# Side-chain substitutions in a minibinder against an AbiEii/AbiGii family protein

The target was a nucleotidyl transferase of the AbiEii/AbiGii toxin family from Planctomycetota, or possibly one domain of it: MSEPEEYLALKQLTDVLDDLKIDYAIGGSIASSLYGKVRFTQDADMMVTALGDKAEQLYNVLKESFYVSKEAMYQAISNRDSFNIIHLKSAFKIDIFVQKDDDFHRQVFLRRKKVKLDESIGHLFDIVSAEDIILLKLQWYQSAGCVSERQWSDVLGVLAVQSQILDMKYLRICSEKLALSDILQKAISESQTQRFL

The starting design was an 82-residue minibinder: NDGKERIKKVRKQVARLIAAGDIKNALKALKVGMLVAESEANDAKAQLKATSSKKEKKKNQDDIDFFESAYRVFRAIYKALQ

The two are predicted to dock like this:
Amino acid sequence: MSEPEEYLALKQLTDVLDDLKIDYAIGGSIASSLYGKVRFTQDADMMVTALGDKAEQLYNVLKESFYVSKEAMYQAISNRDSFNIIHLKSAFKIDIFVQKDDDFHRQVFLRRKKVKLDESIGHLFDIVSAEDIILLKLQWYQSAGCVSERQWSDVLGVLAVQSQILDMKYLRICSEKLALSDILQKAISESQTQRFL
Amino acid sequence: NDGKERIKKVRKQVARLIAAGDIKNALKALKVGMLVAESEANDAKAQLKATSSKKEKKKNQDDIDFFESAYRVFRAIYKALQ
């Protein structure tokens, strides 16, 4: 679980993104903790839309409060890859993923949820939906050779906690399109056999 | 390079904070330094893979060596202060 100082750093970033009209979606362990089993997280993961001509403005505003490598940022934009920023005051790291150019990632943005992550801050953040964090984590899990027990456990937690409200039809349809059907079915089966309340 | 300048600032800041007995803020500054060093080393490794230029390979390797060394130093001081 992140500390209030870390959510303030995250808000500082998202206020800049909102001012520049850059859409974002917070994912990773923040999203899976929101929907599933809470665990400690040291970093935030965030997806952003293509920056276009806004990259220089973003850099100039961010460098006031964050360490950011200009070279790394522009390379991530060019390659639709990732870069990180480090909040200088708190040492909180945020990994920023530039949106992949495909229908699934556009759909992830369209399906975002506005959520309050900390009551004392009161700010609403754009968070990846419960279904889409499952799909994103399975995609990462498969691409990494199915070895990360932490990613797998995060997926199982969301499936178990959200079992009564997840859109299973959406999950199955999207998993087929993403070639994740077998691994999704394995995760569903394991979440059901572990039945924790 | 902005990363090397940050590393230099962290070194000076840590020395000042330790001398003043401000261990809590020294640990925070060291954590920033370790994170910057790790990020810059990883970026240089990725660029090393992507380039065929001998000059650019040398530059990226020198950056890797600098930032990994800085990381190890900051981590050692961090552990010693805890």

The modelled site centred on the target's loop residues Tyr67 and Leu88 and its strand residues Asn84, Ile86 and Ala91. The binder's first helix reached Tyr59, Tyr67 and Leu88, while its second helix supplied most of the interface. All structures and binding effects here were predicted, not measured, and may be mistaken.

1. The first mutant changed binder aspartate 43 to phenylalanine, in the second helix, where the aspartate had only grazed target Ala72. It was a far better predicted binder. The ring lay against target Glu71, Ala72 and Gln75, probably burying helical surface that the short, charged side chain had left exposed. Phe43 was carried forward.

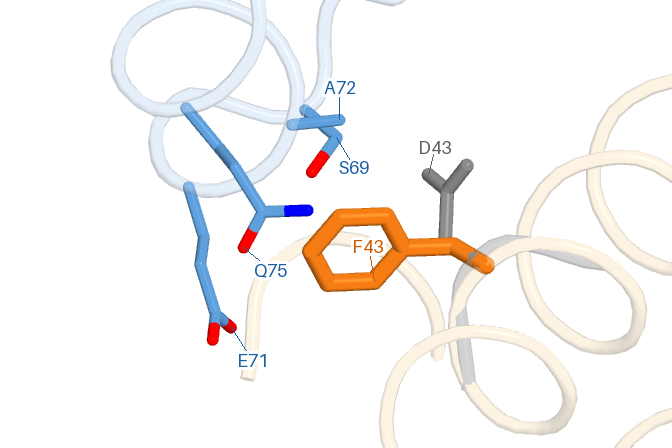
Aspartate 43 to phenylalanine, with the old side chain gray, the new one orange, and target Ser69, Glu71, Ala72 and Gln75 blue. In every panel, a dashed line is a polar contact in that particular model; the description keeps to bonds found in a majority of the models.

2. Changing binder aspartate 2 to leucine replaced a first-helix residue hydrogen-bonded to target Tyr59. The predicted effect was negative, relative to the best design so far. Leucine only brushed target Tyr59 and Tyr67, apparently too little to repay the lost bond.

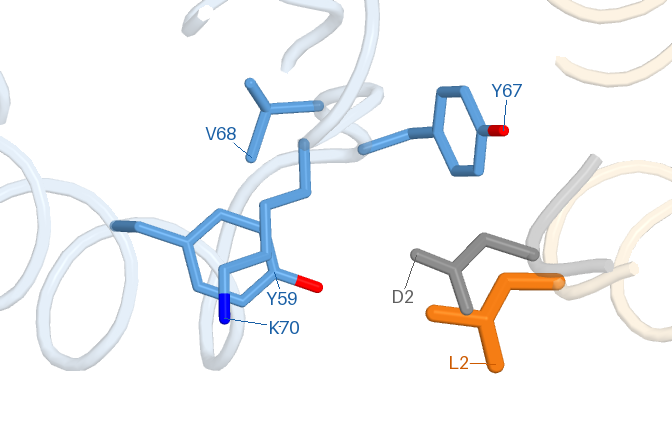
Aspartate 2 to leucine, beside target Tyr59, Tyr67, Val68 and Lys70.

3. This mutant combined binder glycine 3 to alanine with glutamate 40 to glutamine. Both original residues hydrogen-bonded to target Tyr67, the glycine through its backbone. The pair was predicted to impair binding severely. Both replacements rested against Tyr67, but only Gln40 retained a hydrogen bond. The added methyl group may have disturbed a close backbone approach, though neither substitution was isolated.

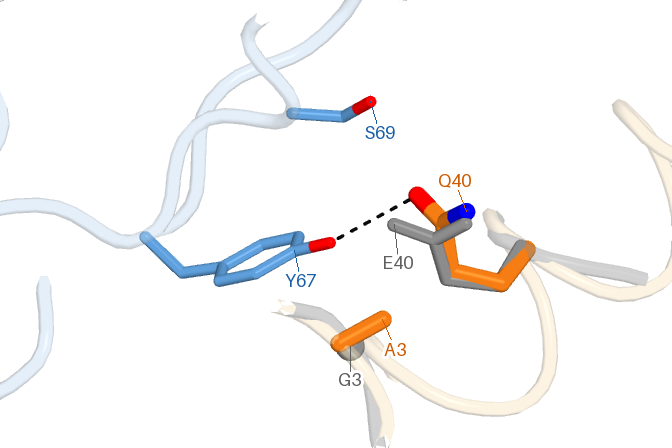
Glycine 3 to alanine and glutamate 40 to glutamine, near target Tyr67 and Ser69.

4. Binder serine 39 to tyrosine enlarged a second-helix residue hydrogen-bonded to target Asn84. Predicted binding was essentially unchanged, and serine stayed. The ring contacted target Ala72 and Asn84, while binder Asp2 gained a hydrogen bond to the target's Lys70 backbone. These gains may have balanced the lost serine bond.

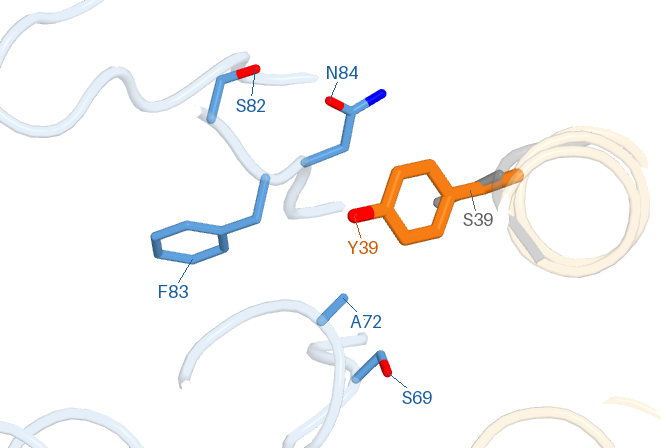
Serine 39 to tyrosine, with target residues including Ala72 and Asn84.

5. Next came binder arginine 6 to alanine and valine 36 to glutamate. Both original side chains touched target Tyr67, and the arginine also reached Leu88. The combination was predicted to destabilize the complex greatly, and no reliable binding arrangement emerged. Removing packing while placing a charge beside nonpolar surface was a plausible cause.

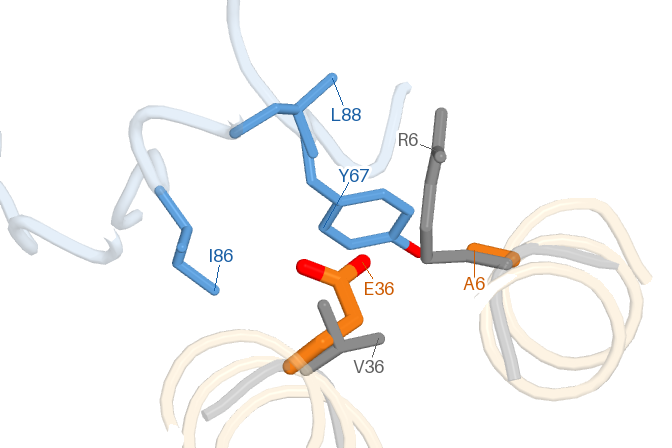
Arginine 6 to alanine and valine 36 to glutamate, overlaid on the earlier pose beside target Tyr67, Ile86 and Leu88.

6. Binder lysine 31 to threonine shortened a second-helix side chain lying against target Ala91. This mutant was a poorer predicted binder. Threonine still touched Ala91, so the contacts did not explain the decline; its weaker preference for helices may have contributed.

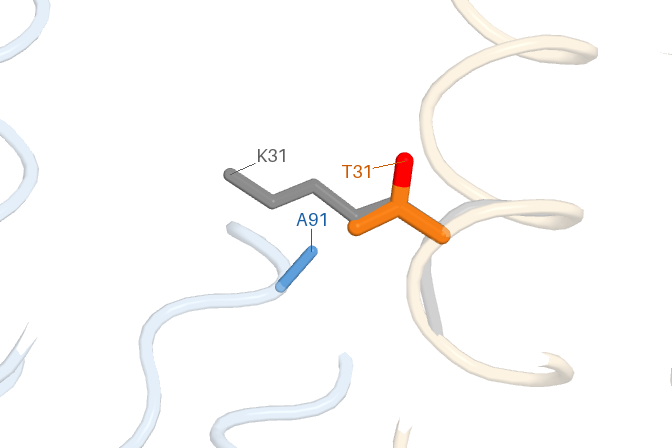
Lysine 31 to threonine, beside target Ala91.

7. Binder glutamate 40 to leucine was paired with phenylalanine 43 to tyrosine. The glutamate had bonded to target Tyr67, and the phenylalanine had covered Glu71, Ala72 and Gln75. The predicted effect was strongly negative, and the binder could not be placed with confidence. Leucine's side chain cannot form a hydrogen bond, which offered one explanation, but the added tyrosine hydroxyl could also have mattered.

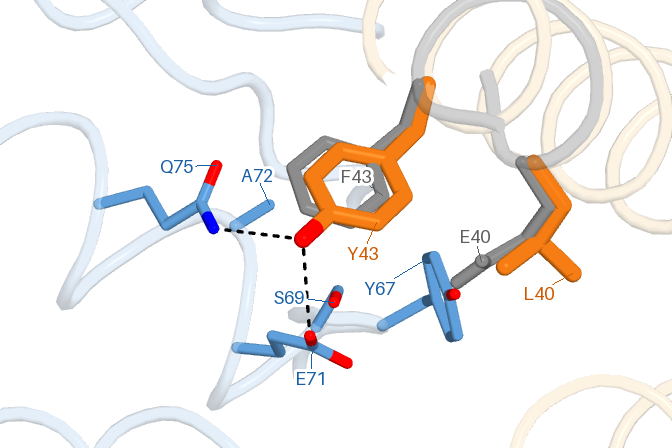
Glutamate 40 to leucine and phenylalanine 43 to tyrosine, near target Tyr67, Glu71, Ala72 and Gln75.

8. The same binder residues, facing target Tyr67 and the patch around Ala72, were changed differently: glutamate 40 to tyrosine and phenylalanine 43 to isoleucine. The result was a much poorer predicted binder, with an uncertain position on the target. Crowding at 40, loss of the flat ring at 43, or both might have been responsible.

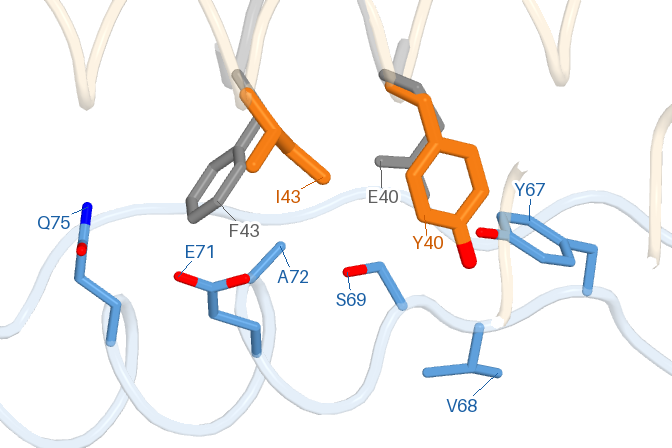
Glutamate 40 to tyrosine and phenylalanine 43 to isoleucine, overlaid on the earlier pose near target Tyr67, Glu71, Ala72 and Gln75.

9. Binder aspartate 2 to proline came with alanine 37 to glycine. The aspartate had bonded to target Tyr59, whereas the alanine had no consistent target partner. Together they were predicted to impair binding. Pro2 merely skimmed target Tyr67, and Gly37 made no lasting contact. The missing bond or a more flexible second helix could have accounted for this.

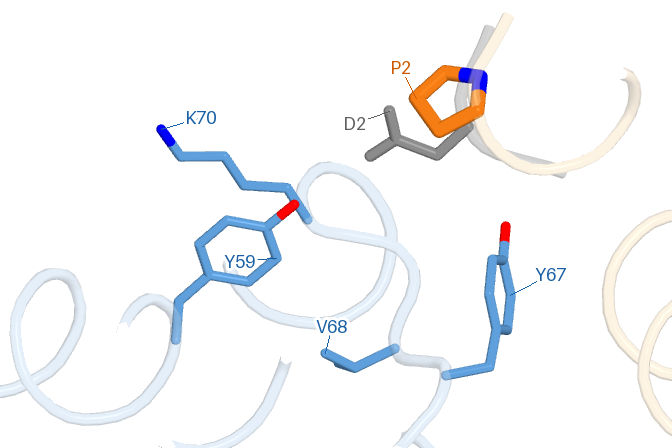
Aspartate 2 to proline, near target Tyr59 and Tyr67.

10. This mutant joined binder leucine 35 to isoleucine with glutamine 47 to phenylalanine. In the best design so far, the leucine sat against target Ile86 and Ala91, and the glutamine hydrogen-bonded to target Gln75. The pair was predicted to destabilize the complex sharply, leaving no dependable model of the contacts. Altered branching and the loss of a polar partner were both possible causes.

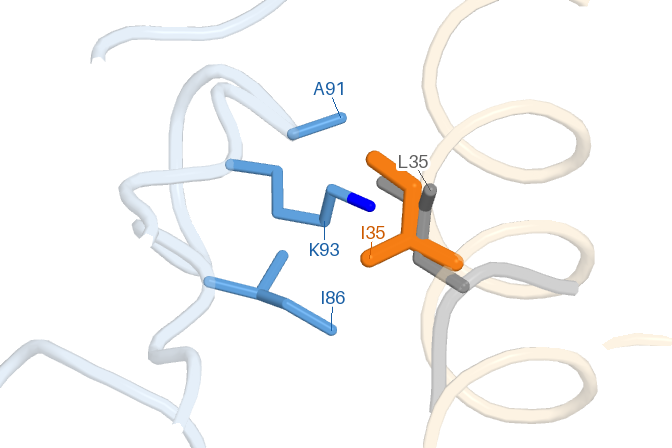
Leucine 35 to isoleucine, beside target Ile86, Ala91 and Lys93.

11. Binder lysine 28 to arginine exchanged the second-helix partner in a salt bridge with target Glu5. The predicted effect was neutral, and lysine was retained. Arginine formed the same bridge, suggesting that either positive side chain could serve.

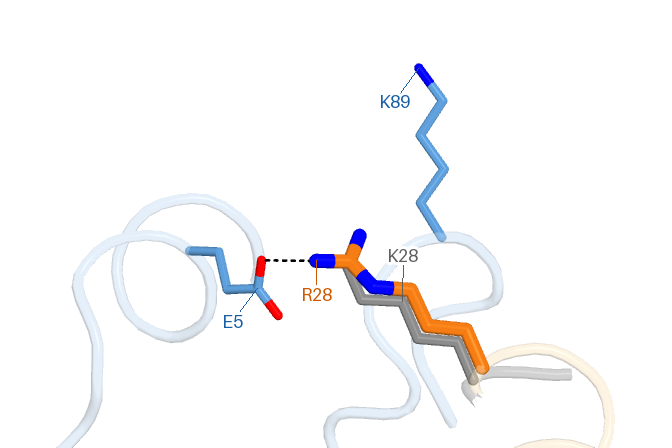
Lysine 28 to arginine, with target Glu5 and Lys89.

12. Binder lysine 31 to leucine and glutamine 47 to glutamate altered the partners of target Ala91 and Gln75, respectively. They were predicted to impair binding greatly, and no trustworthy pose was obtained. Both made the binder more negative, which may have been unfavorable, but their separate effects remained unknown.

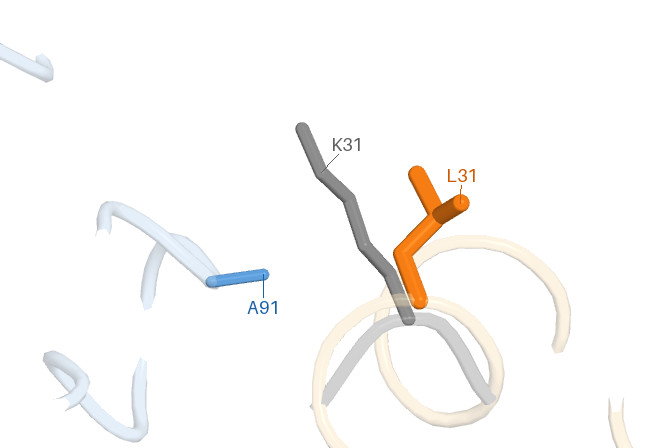
Lysine 31 to leucine, overlaid on the earlier pose beside target Ala91.

13. Binder lysine 31 to tyrosine put a ring where the flexible lysine had met target Ala91. It was a far poorer predicted binder. The Ala91 contact persisted, leaving the loss unexplained. As with threonine, removing lysine's charge or flexibility may have been costly.

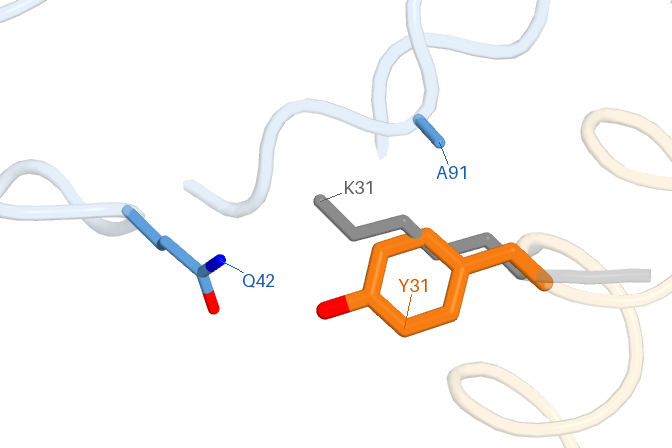
Lysine 31 to tyrosine, near target Gln42 and Ala91.

14. Binder glycine 3 to isoleucine added a branched side chain where the backbone had bonded to target Tyr67. The predicted effect was strongly negative. Isoleucine touched Tyr67 without that bond, binder Asp2 lost its bond to target Tyr59, and binder Arg6 lost contact with Tyr67 and Leu88. The bulk probably pushed the first helix away, consistent with the alanine-containing mutant.

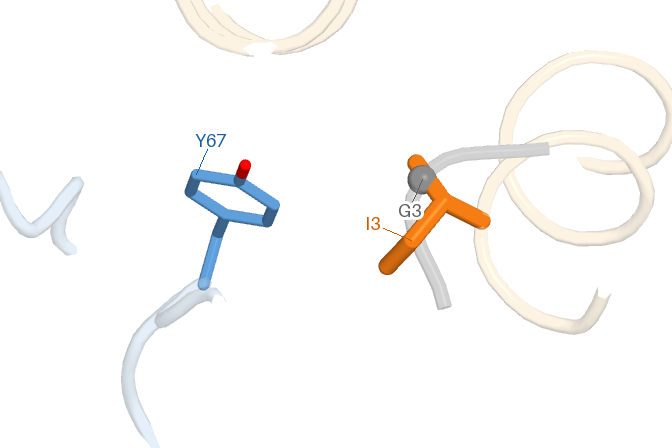
Glycine 3 to isoleucine, beside target Tyr67.

15. Binder arginine 6 to methionine was combined with glutamate 40 to aspartate. The arginine had lain against target Tyr67 and Leu88, and the glutamate had bonded to Tyr67. The pair was predicted to improve binding, and both substitutions were carried forward. The replacements preserved those contacts, binder Val36 gained contact with target Ile86, and binder Asp2 switched its hydrogen bond from target Tyr59 to the Lys70 backbone. Uncharged methionine may have suited the nonpolar patch, and shorter aspartate may have allowed a closer fit, but neither could be credited alone.

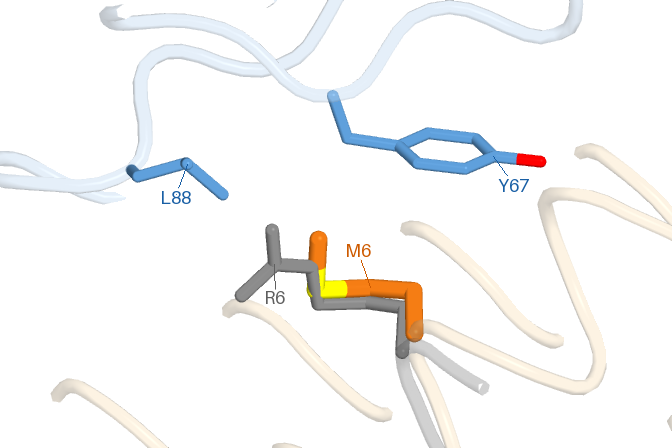
Arginine 6 to methionine, beside target Tyr67 and Leu88.

16. Binder leucine 35 to isoleucine was then made alone in the new best design so far, where leucine contacted target Ile86 and Ala91. It was predicted to destabilize the complex. Isoleucine kept both contacts and reached target Lys93, but binder Lys28 lost contact with target Ser90, as did binder Val36 with target Ile86. Branching near the backbone probably shifted the helix's fit.

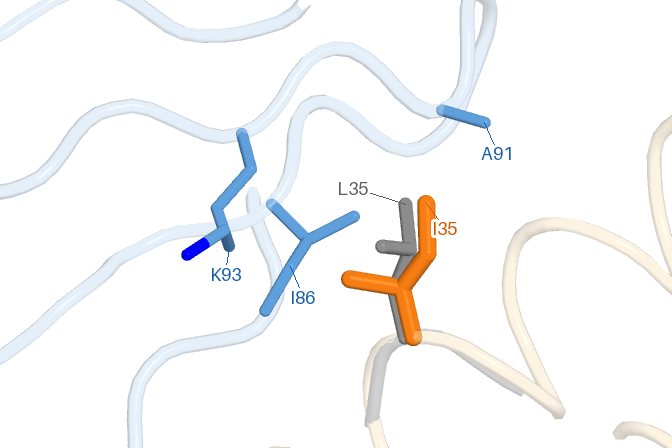
Leucine 35 to isoleucine, with target Ile86, Ala91 and Lys93.

The best design overall was mutant 15, a far better predicted binder than the start, carrying Met6, Asp40 and Phe43: NDGKEMIKKVRKQVARLIAAGDIKNALKALKVGMLVAESDANFAKAQLKATSSKKEKKKNQDDIDFFESAYRVFRAIYKALQ

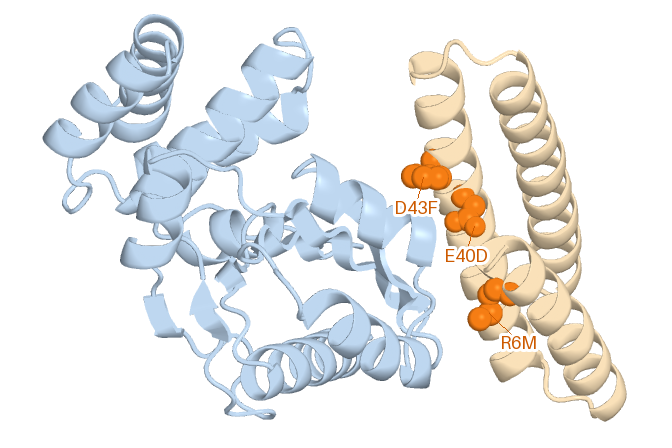
The final complex, with the target pale blue, the binder pale orange, and side chains differing from the start as orange spheres.

For this target, the predictions most clearly favored phenylalanine at binder position 43, against the target helix bearing Glu71, Ala72 and Gln75. Around target Tyr67, they favored glycine at binder position 3, a hydrogen-bonding aspartate at 2, and methionine at 6 together with aspartate at 40. Binder Val32, Leu35 and Val36 covered the nonpolar surface around target Ile86, Leu88 and Ala91. Lysine was preferred at binder position 31, while 28 accepted lysine or arginine and 39 accepted serine or tyrosine.

The predictions argued against bulk at binder position 3, leucine at 2, threonine or tyrosine at 31, and isoleucine at 35. Charge at 36, large hydrophobic residues at 40 and replacement of Gln47 also appeared in much poorer predicted binders, though only alongside other substitutions.